# Fitting a minibinder to dihydroneopterin aldolase

A tryptophan, with its broad double ring, stands out on one patch of dihydroneopterin aldolase from Haemophilus influenzae, an enzyme of folate synthesis. The patch also offers a tyrosine, a phenylalanine, an isoleucine and several lysines to the 91-residue minibinder examined here. All structures and binding outcomes below come from computation, and none has been measured.

Target sequence: MDRVFIEELTVFAQIGVYDWEQQIKQKLVFDLEMAWDCKQAAETDDVVYCLNYAEVSQAIIDYVESKPFLLIERVAYEVADLLESRYQLQGLKIKLSKPKAVAQARNVGVLIVRGCLK

Starting binder: HLSPAQRREQTQIQVIDLFYDKEYALLLESAAAVARYTNEEIKRKARARVAGWLESARGKGLTEEQLDGLRRNFEHQLKPILAQARRRLAQ

Structure prediction before any mutation:
């Protein structure tokens, strides 16, 4: 299955269970794979047949930055719901990272898989 | 095309992101320092550096709430990282 991907999409969000975390914007990093048949776009060279990764990226940024969250699991699930419904995706995979959140760990995060990419 | 308020917010975000990088590096440096210094010596030096960075960030337009958040984020991580580093040294 062809996939459109976005790597290291960086968003600054109000995220976390501690009261002080809600006073600052913290970095979250998205890595996405979205099931998408690229054949028609490739055959026609016409952008109308593309999954518009620029629009997808902006939708994620706008949504995540629009409101506070407590848990990165919730951010990841709500972003998955947003993308599935807006772009009619049959499958997607989201890795959401909170880098440098634990000094002893290179990275921490969640990985969710939906639809045909399970 | 950004408004003055939007440019100010962008600057704050960039300053906060850089501050997080500095805190992360200082936490690792502090953990490594347990081989040579007591926890009180390490905390004193680390807190002094963070205080200097907070004054610089204030000058770049961060609010007192944002500065307090950055300070508390650092403090939340400092004690556990030193404790873990002490345990590793004792092995």
């Amino acid at each position: 299955m062809d996939r459109v991907f976005i790597e290291e999409l960086t968003v600054f969000a109000q995220i976390g269970v501690y009261d002080w975390e809600q006073q600052i914007k913290q970095k979250l990093v998205f890595d996405l794979e979205m099931a998408w048949d690229c054949k028609q776009a490739a055959e026609t060279d016409d952008v109308v047949y593309c999954l518009n990764y620029a629009e997808v990226s902006q939708a994620i940024i706008d949504y995540v930055e629009s409101k506070p969250f407590l848990l990165i699991e919730r951010v990841a699930y709500e972003v998955a719901d947003l993308l599935e419904s807006r772009y009619q995706l049959q499958g997607l995979k989201i890795k959401l990272s909170k880098p440098k959140a634990v000094a002893q760990a290179r990275n921490v995060g969640v990985l969710i898989v939906r639809g045909c990419l399970k | 095309h950004l408004s003055p308020a939007q440019r100010r917010e962008q600057t704050q975000i960039q300053v906060i992101d850089l501050f997080y990088d500095k805190e992360y590096a200082l936490l690792l440096e502090s953990a490594a320092a347990v081989a040579r210094y007591t926890n009180e010596e390490i905390k004193r030096k680390a807190r002094a550096r963070v205080a200097g960075w907070l004054e610089s960030a204030r000058g770049k337009g961060l609010t007192e709430e944002q500065l307090d958040g950055l300070r508390r984020n650092f403090e939340h991580q400092l004690k556990p990282i030193l404790a873990q580093a002490r345990r590793r040294l004792a092995q």

Two binder helices form the interface. Helix 1 meets the target's Phe12 and pairs acidic side chains with its Lys25, Lys27 and Lys100, while helix 3 lies against its Tyr18, Trp20 and Ile24. Each step mutates the running best, initially the starting binder, and is compared with it.

## Step 1: Q66L/G69Y

On binder helix 3, Gln66 rests against target Ile24, and Gly69 grazes target Trp20 and Ile24. What happens when they become leucine and tyrosine?

Result: Predicted binding is greatly reduced, and the starting binder stays. The complex cannot be modelled reliably. Tyrosine may be too large for the space beside glycine, but the leucine could also contribute.

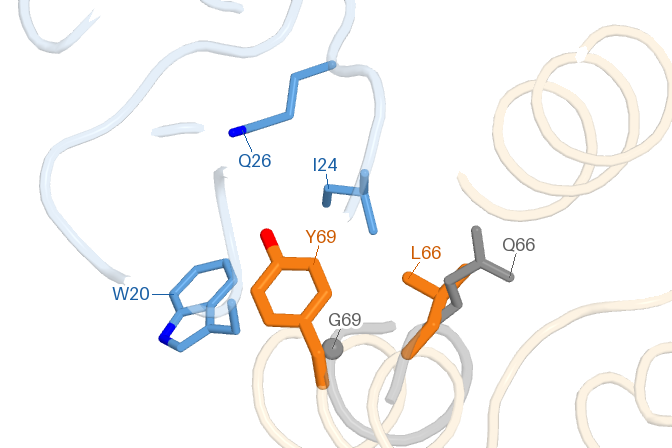
Q66L/G69Y near target Trp20, Ile24 and Gln26, with the old binder laid onto the new pose, old side chains gray, new ones orange and target residues blue. In every panel, a dashed line is a polar contact in that particular model; only those that persist from model to model count as bonds in the text.

## Step 2: H76W

The binder's His76 touches target Tyr18 and Trp20 and hydrogen-bonds to the tyrosine. How does tryptophan compare?

Result: Predicted binding is essentially unchanged, so histidine remains. Trp76 meets both rings without the hydrogen bond, and some helix 1 contacts shift or disappear. Its larger surface may offset those losses.

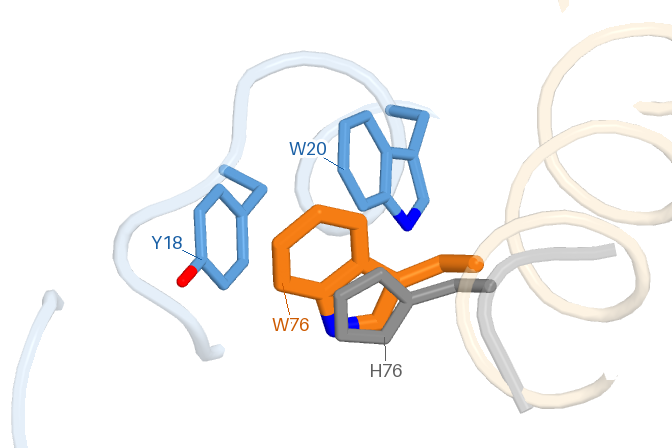
H76W beside target Tyr18 and Trp20.

## Step 3: Q77K

Gln77, on binder helix 3, skims the target loop from Lys100 to Ala103. Does a lysine here make a difference?

Result: The two designs are about level by the score, and the mutation is set aside. Lys77 only brushes the loop. Elsewhere, binder Asn73 gains contacts with target Trp20 and Ile24, while binder Leu27 leaves target Ala103.

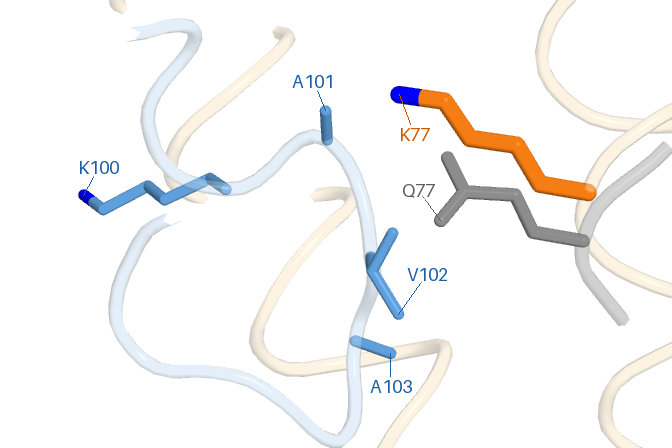
Q77K beside target Lys100, Ala101, Val102 and Ala103.

## Step 4: G69A

Binder Gly69 has no side chain and scarcely reaches target Trp20 and Ile24. What does one methyl group do?

Result: Predicted binding is improved, and G69A enters the running best. Ala69 nestles against both target residues. It probably fills a small hydrophobic gap, and alanine also favors a helix more than glycine does.

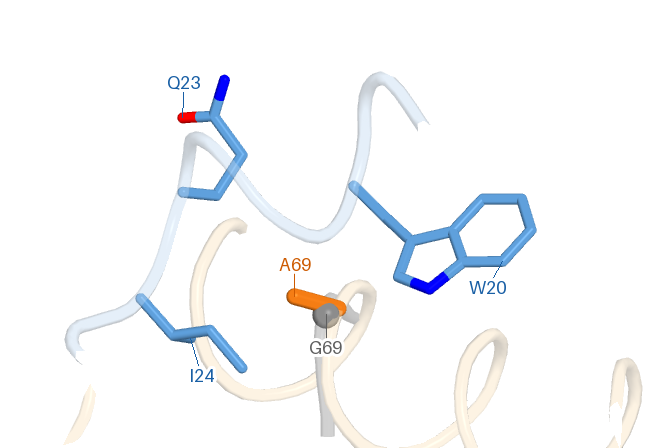
G69A with target Trp20, Gln23 and Ile24.

## Step 5: D21W/Q84S

Asp21 on binder helix 1 forms a salt bridge with target Lys100, while Gln84 on helix 3 touches and hydrogen-bonds to target Gln104. How do tryptophan and serine fare in their places?

Result: The pair is far inferior by the score and is dropped. Trp21 leans on the lysine but cannot pair with its charge, and Ser84 loses the hydrogen bond. This step alone cannot divide the cost between them.

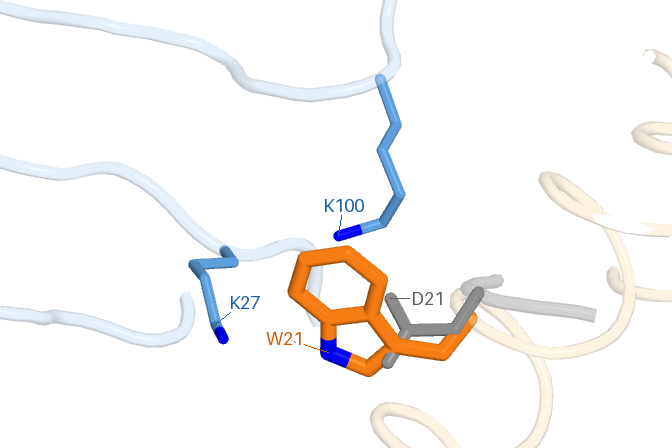
D21W near target Lys27 and Lys100.

## Step 6: D21W

What if binder Asp21, the salt-bridge partner of target Lys100, becomes tryptophan with no other mutation?

Result: Predicted binding is reduced, so aspartate stays. Trp21 hardly reaches the lysine, and losing the charge pair is the likely cost. The larger drop in step 5 suggests that Q84S adds harm in that combination.

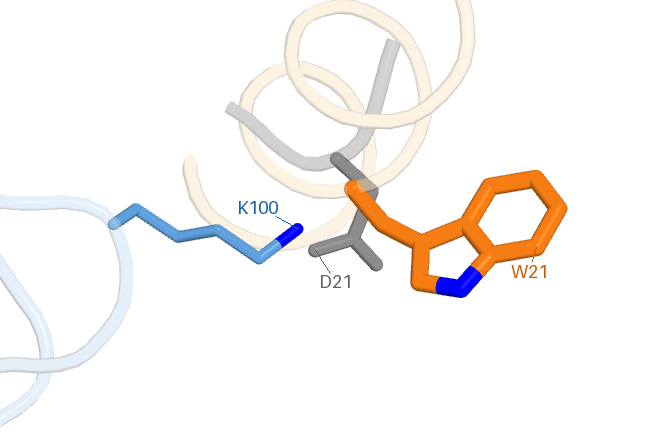
D21W beside target Lys100.

## Step 7: Y24N/Q77K

Tyr24, on binder helix 1, lies against target Lys100 and Ala103 and hydrogen-bonds to the backbone of target Ala105. Binder Gln77 lightly touches the same loop. What follows when they become asparagine and lysine?

Result: Predicted binding is greatly improved, and both mutations are carried forward. Asn24 hydrogen-bonds to the target backbone at Lys100, and Lys77 does so at Ala101. Binder Asp17 also gains a salt bridge and a backbone hydrogen bond with target Lys100.

Replacing the bulky ring may let the loop settle against both helices. Since Q77K alone changes little in step 3, on an earlier design, the gain probably comes from Y24N or from the two together.

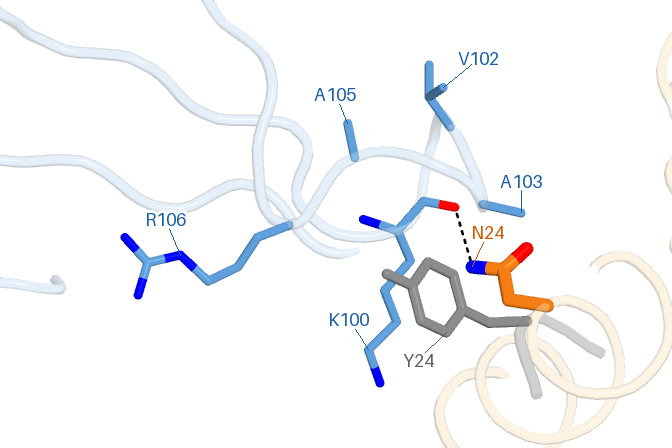
Y24N with target Lys100, Val102, Ala103, Ala105 and Arg106.

## Step 8: E65K

Glu65, on binder helix 3, makes only glancing contact with target Gln23. Does reversing its charge matter?

Result: Predicted binding is about the same, and glutamate is retained. Lys65 is just as peripheral, and its neutral neighbor presumably has little preference for either charge.

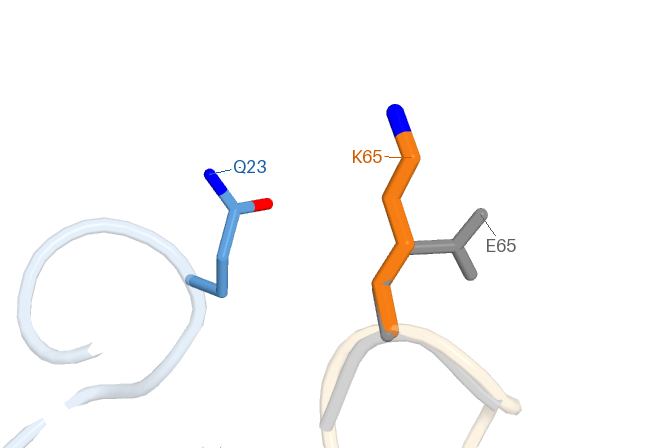
E65K beside target Gln23.

## Step 9: Q84Y

Binder Gln84 hydrogen-bonds to target Gln104. What is the effect of exchanging its amide for a tyrosine ring?

Result: The score shows no real difference, so the running best stands. Tyr84 merely grazes that glutamine, while binder Lys77 gains a hydrogen bond to the backbone of target Lys100. The lost bond seems either minor or compensated.

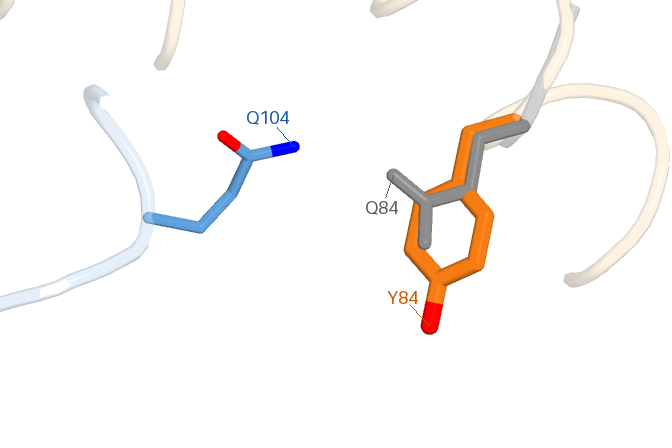
Q84Y beside target Gln104.

## Step 10: N24V

Binder Asn24 hydrogen-bonds to the backbone of target Lys100 and touches target Ala103. How does valine, similar in size but nonpolar, compare?

Result: Valine is inferior by the score and is not kept. It contacts both target residues, but its side chain cannot hydrogen-bond. Binder Asp17 also loses its backbone bond with target Lys100 and its contact with target Phe12. Asparagine's polar group therefore appears to matter, beyond its modest size.

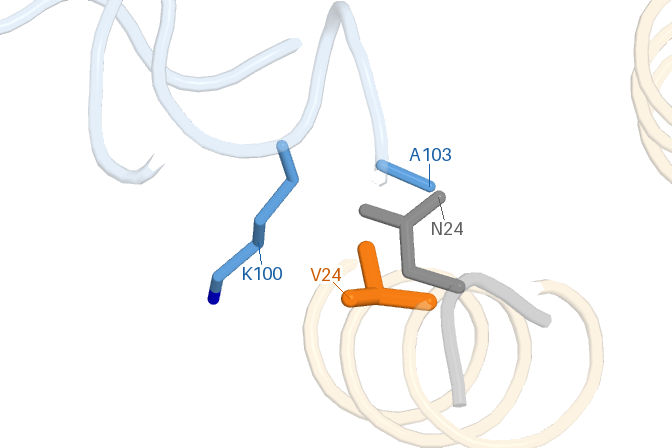
N24V with target Lys100 and Ala103.

## Step 11: E65Y

Binder Glu65 sits just within reach of target Gln23. What does a large aromatic side chain do here?

Result: Predicted binding is effectively unchanged, and Glu65 stays. Tyrosine makes the same faint contact as glutamate and lysine, suggesting that this position lies outside the working interface.

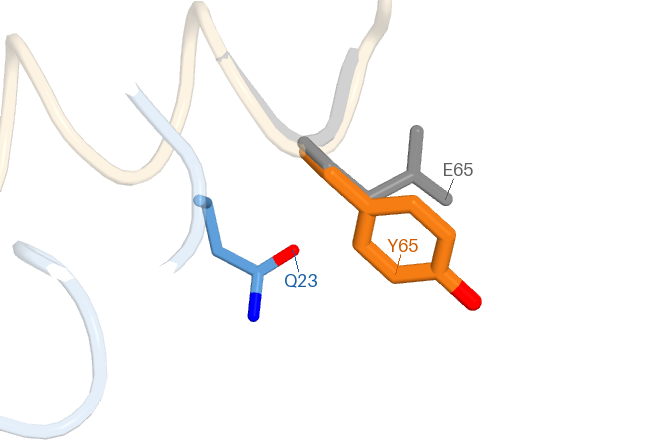
E65Y beside target Gln23.

## Step 12: Q84T

The binder's Gln84 reaches across to hydrogen-bond with target Gln104. How does the shorter, still polar threonine fare?

Result: It roughly ties by the score and is not adopted. Thr84 has no lasting contact with the target. As in step 9, binder Lys77 picks up a bond to the backbone of target Lys100, which may cover a small loss.

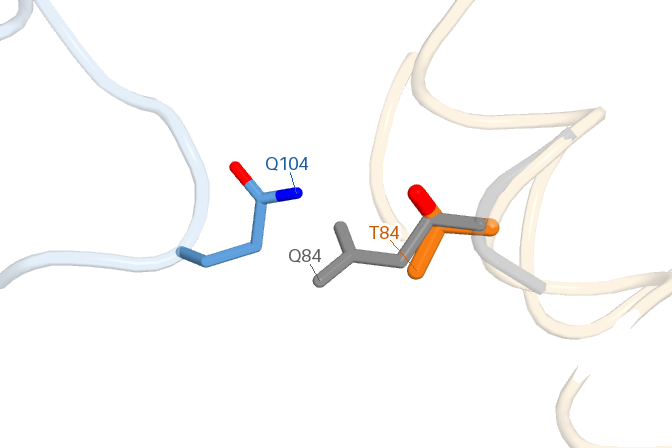
Q84T near target Gln104.

## Step 13: I13D/R72N

Ile13, on binder helix 1, rests on target Phe12 and Lys25. Arg72, on helix 3, lies against target Trp20 and forms a salt bridge with target Asp19. What happens with aspartate and asparagine, respectively?

Result: Predicted binding is sharply reduced, and neither is kept. Asp13 keeps the same neighbors and Asn72 still meets the tryptophan, but the salt bridge is gone. Both that loss and a charge pressed against the phenylalanine ring are plausible causes.

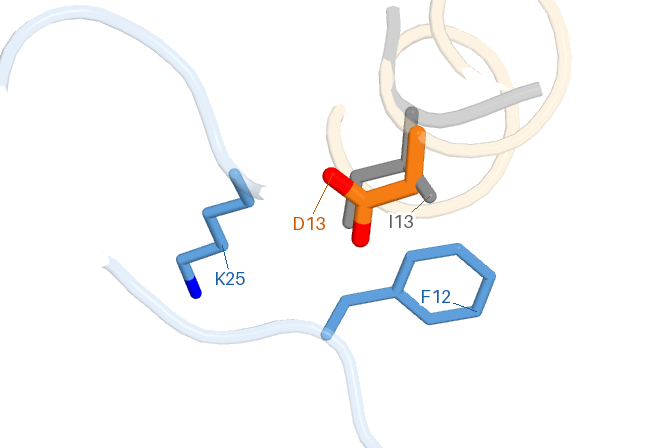
I13D with target Phe12 and Lys25.

## Step 14: V15A/A69S

Val15, on binder helix 1, has no persistent target contact, whereas binder Ala69 fits against target Trp20 and Ile24. What comes of trimming the first to alanine and giving the second a hydroxyl?

Result: This variant is far inferior by the score and is discarded. Ser69 keeps both contacts and adds a hydrogen bond to the backbone of target Trp20, yet binder Asp17 and Tyr20 lose contacts. Burying a hydroxyl may be costly, or the smaller Ala15 may loosen the binder's own fold.

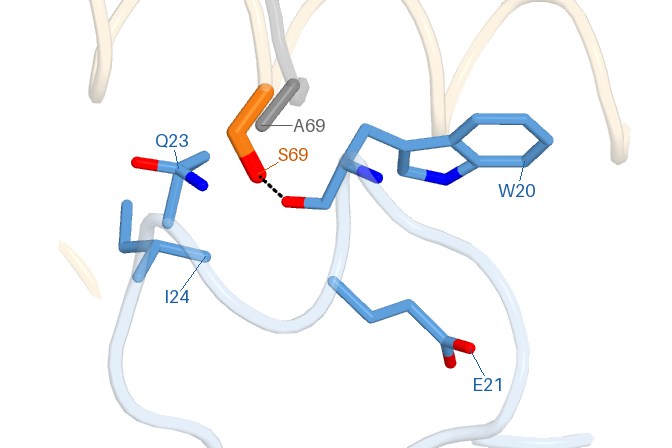
A69S with target Trp20, Glu21, Gln23 and Ile24.

## Step 15: I16G/A69S

Ile16 on binder helix 1 and Ala69 on helix 3 both touch target Ile24, and the alanine also meets target Trp20. How do glycine and serine compare?

Result: Predicted binding is strongly reduced, leaving the running best as it is. Gly16 loses touch with the target, Ser69 again bonds to the tryptophan's backbone, and binder Asp17 loses its salt bridge to target Lys27. Glycine removes hydrophobic surface and may weaken the helix. A69S is a suspect in both this step and step 14, though neither isolates it.

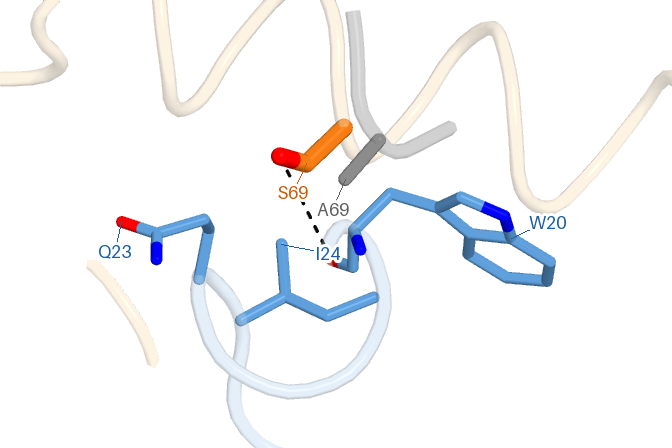
A69S with target Trp20, Gln23 and Ile24.

## Step 16: Y20L

Tyr20, on binder helix 1, spreads across target Ile24, Gln26 and Lys100. What happens when leucine replaces it?

Result: Leucine is superior by the score and joins the running best. Leu20 only brushes target Gln26 and Lys100, so the contacts do not explain the gain. Relief of crowding or leucine's stronger preference for helices might contribute.

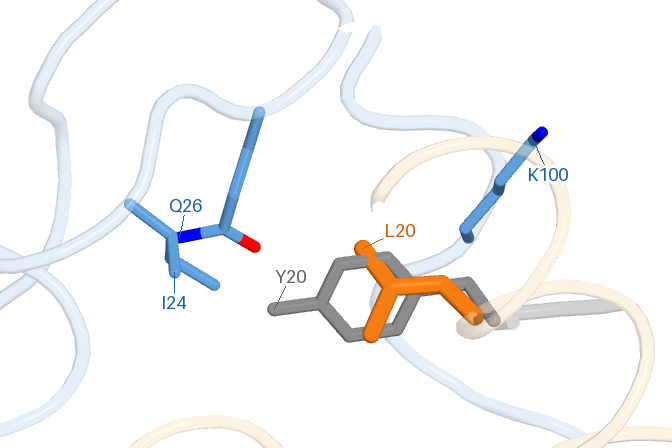
Y20L with target Ile24, Gln26 and Lys100.

## Step 17: Q84S

Binder Gln84 still hydrogen-bonds to target Gln104. What does serine do without the D21W that accompanies it in step 5?

Result: Predicted binding is practically unchanged, and glutamine stays. Ser84 makes no stable target contact. With tyrosine and threonine also tolerated, this hydrogen bond looks dispensable in these designs.

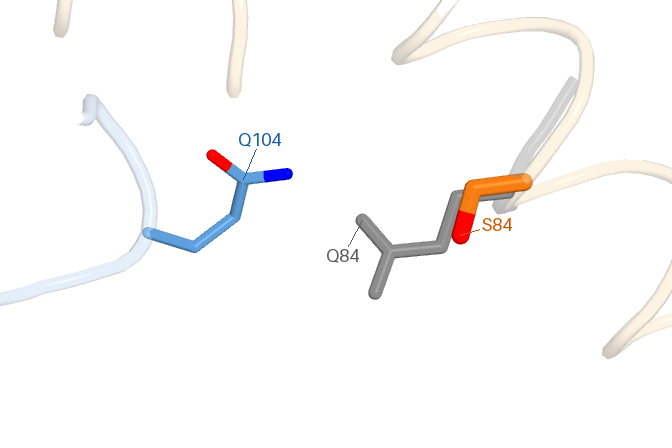
Q84S near target Gln104.

## Step 18: N24Y/A69I

Binder Asn24 engages the target loop at Lys100 and Ala103, and binder Ala69 sits against target Trp20. What if the first returns to tyrosine and the second becomes isoleucine?

Result: Predicted binding is greatly reduced, and both mutations are dropped. No dependable pose emerges, so new contacts cannot be read. Tyrosine undoes part of step 7, and branched isoleucine may crowd the tryptophan, echoing step 1. Either or both could be responsible.

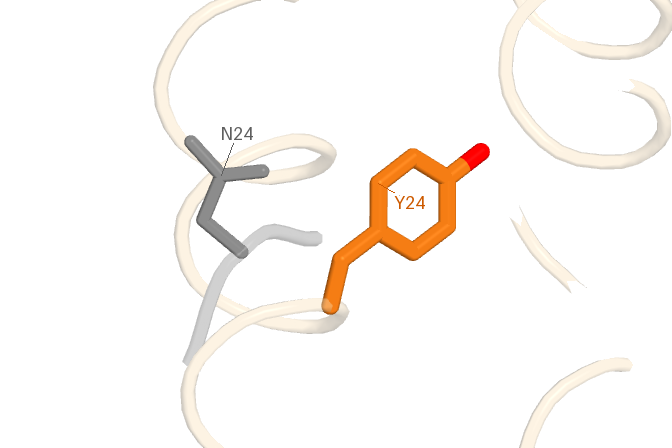
N24Y with the old binder laid onto the new pose and no target residue near enough to draw.

## Step 19: N73Q

Asn73, on binder helix 3, just grazes target Trp20. How does glutamine, one methylene longer, fare?

Result: Predicted binding is reduced, and asparagine remains. Gln73 now presses against the tryptophan, but binder Arg72 loses its salt bridge with target Asp19. The added contact probably does not repay the lost charge pair.

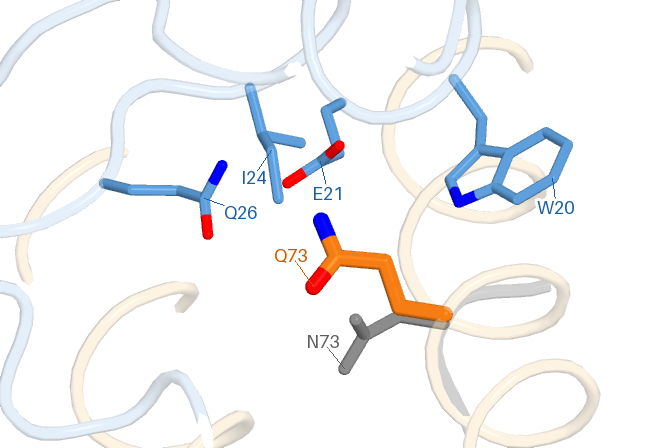
N73Q with target Trp20, Glu21, Ile24 and Gln26.

## The resulting design

The overall best is the design from step 16, which carries Y20L/Y24N/G69A/Q77K. Its predicted binding is greatly improved over the start, and its interface is modelled with confidence.

Final binder: HLSPAQRREQTQIQVIDLFLDKENALLLESAAAVARYTNEEIKRKARARVAGWLESARGKGLTEEQLDALRRNFEHKLKPILAQARRRLAQ

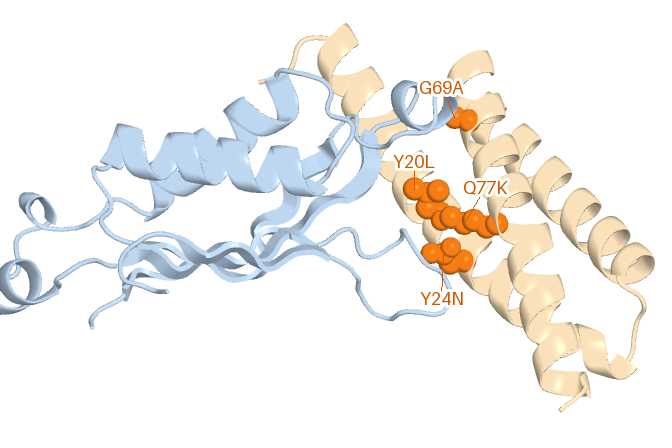
The whole final complex, with the target pale blue, the binder pale orange and side chains that differ from the start as orange spheres.

## What this target wants from a binder

Along binder helix 1, the predictions favor acidic side chains facing the target's lysines. Glu9 pairs with target Lys25, Asp17 with target Lys27 and Lys100, and Asp21 with target Lys100, although only Asp21 is tested directly. The hydrophobic Ile13 and Ile16 cover target Phe12 and Ile24. At binder position 20, leucine is preferred to tyrosine despite making less contact.

At the target loop around Lys100, the predictions favor hydrogen bonds to the backbone, supplied by the binder's compact Asn24 together with Lys77. Around target Trp20, they favor a small nonpolar Ala69 on the binder and an Arg72 that can reach target Asp19, with histidine or tryptophan serving about equally at position 76. Binder positions 65 and 84 tolerate every single mutation tried.

The mutations to avoid, by these predictions, are tryptophan at binder position 21, valine at 24 and glutamine at 73, each of which costs a salt bridge or a backbone hydrogen bond. Paired mutations also caution, less specifically, against bulk or a hydroxyl at 69, an acid at 13, smaller side chains at 15 and 16, and removing the charge at 72.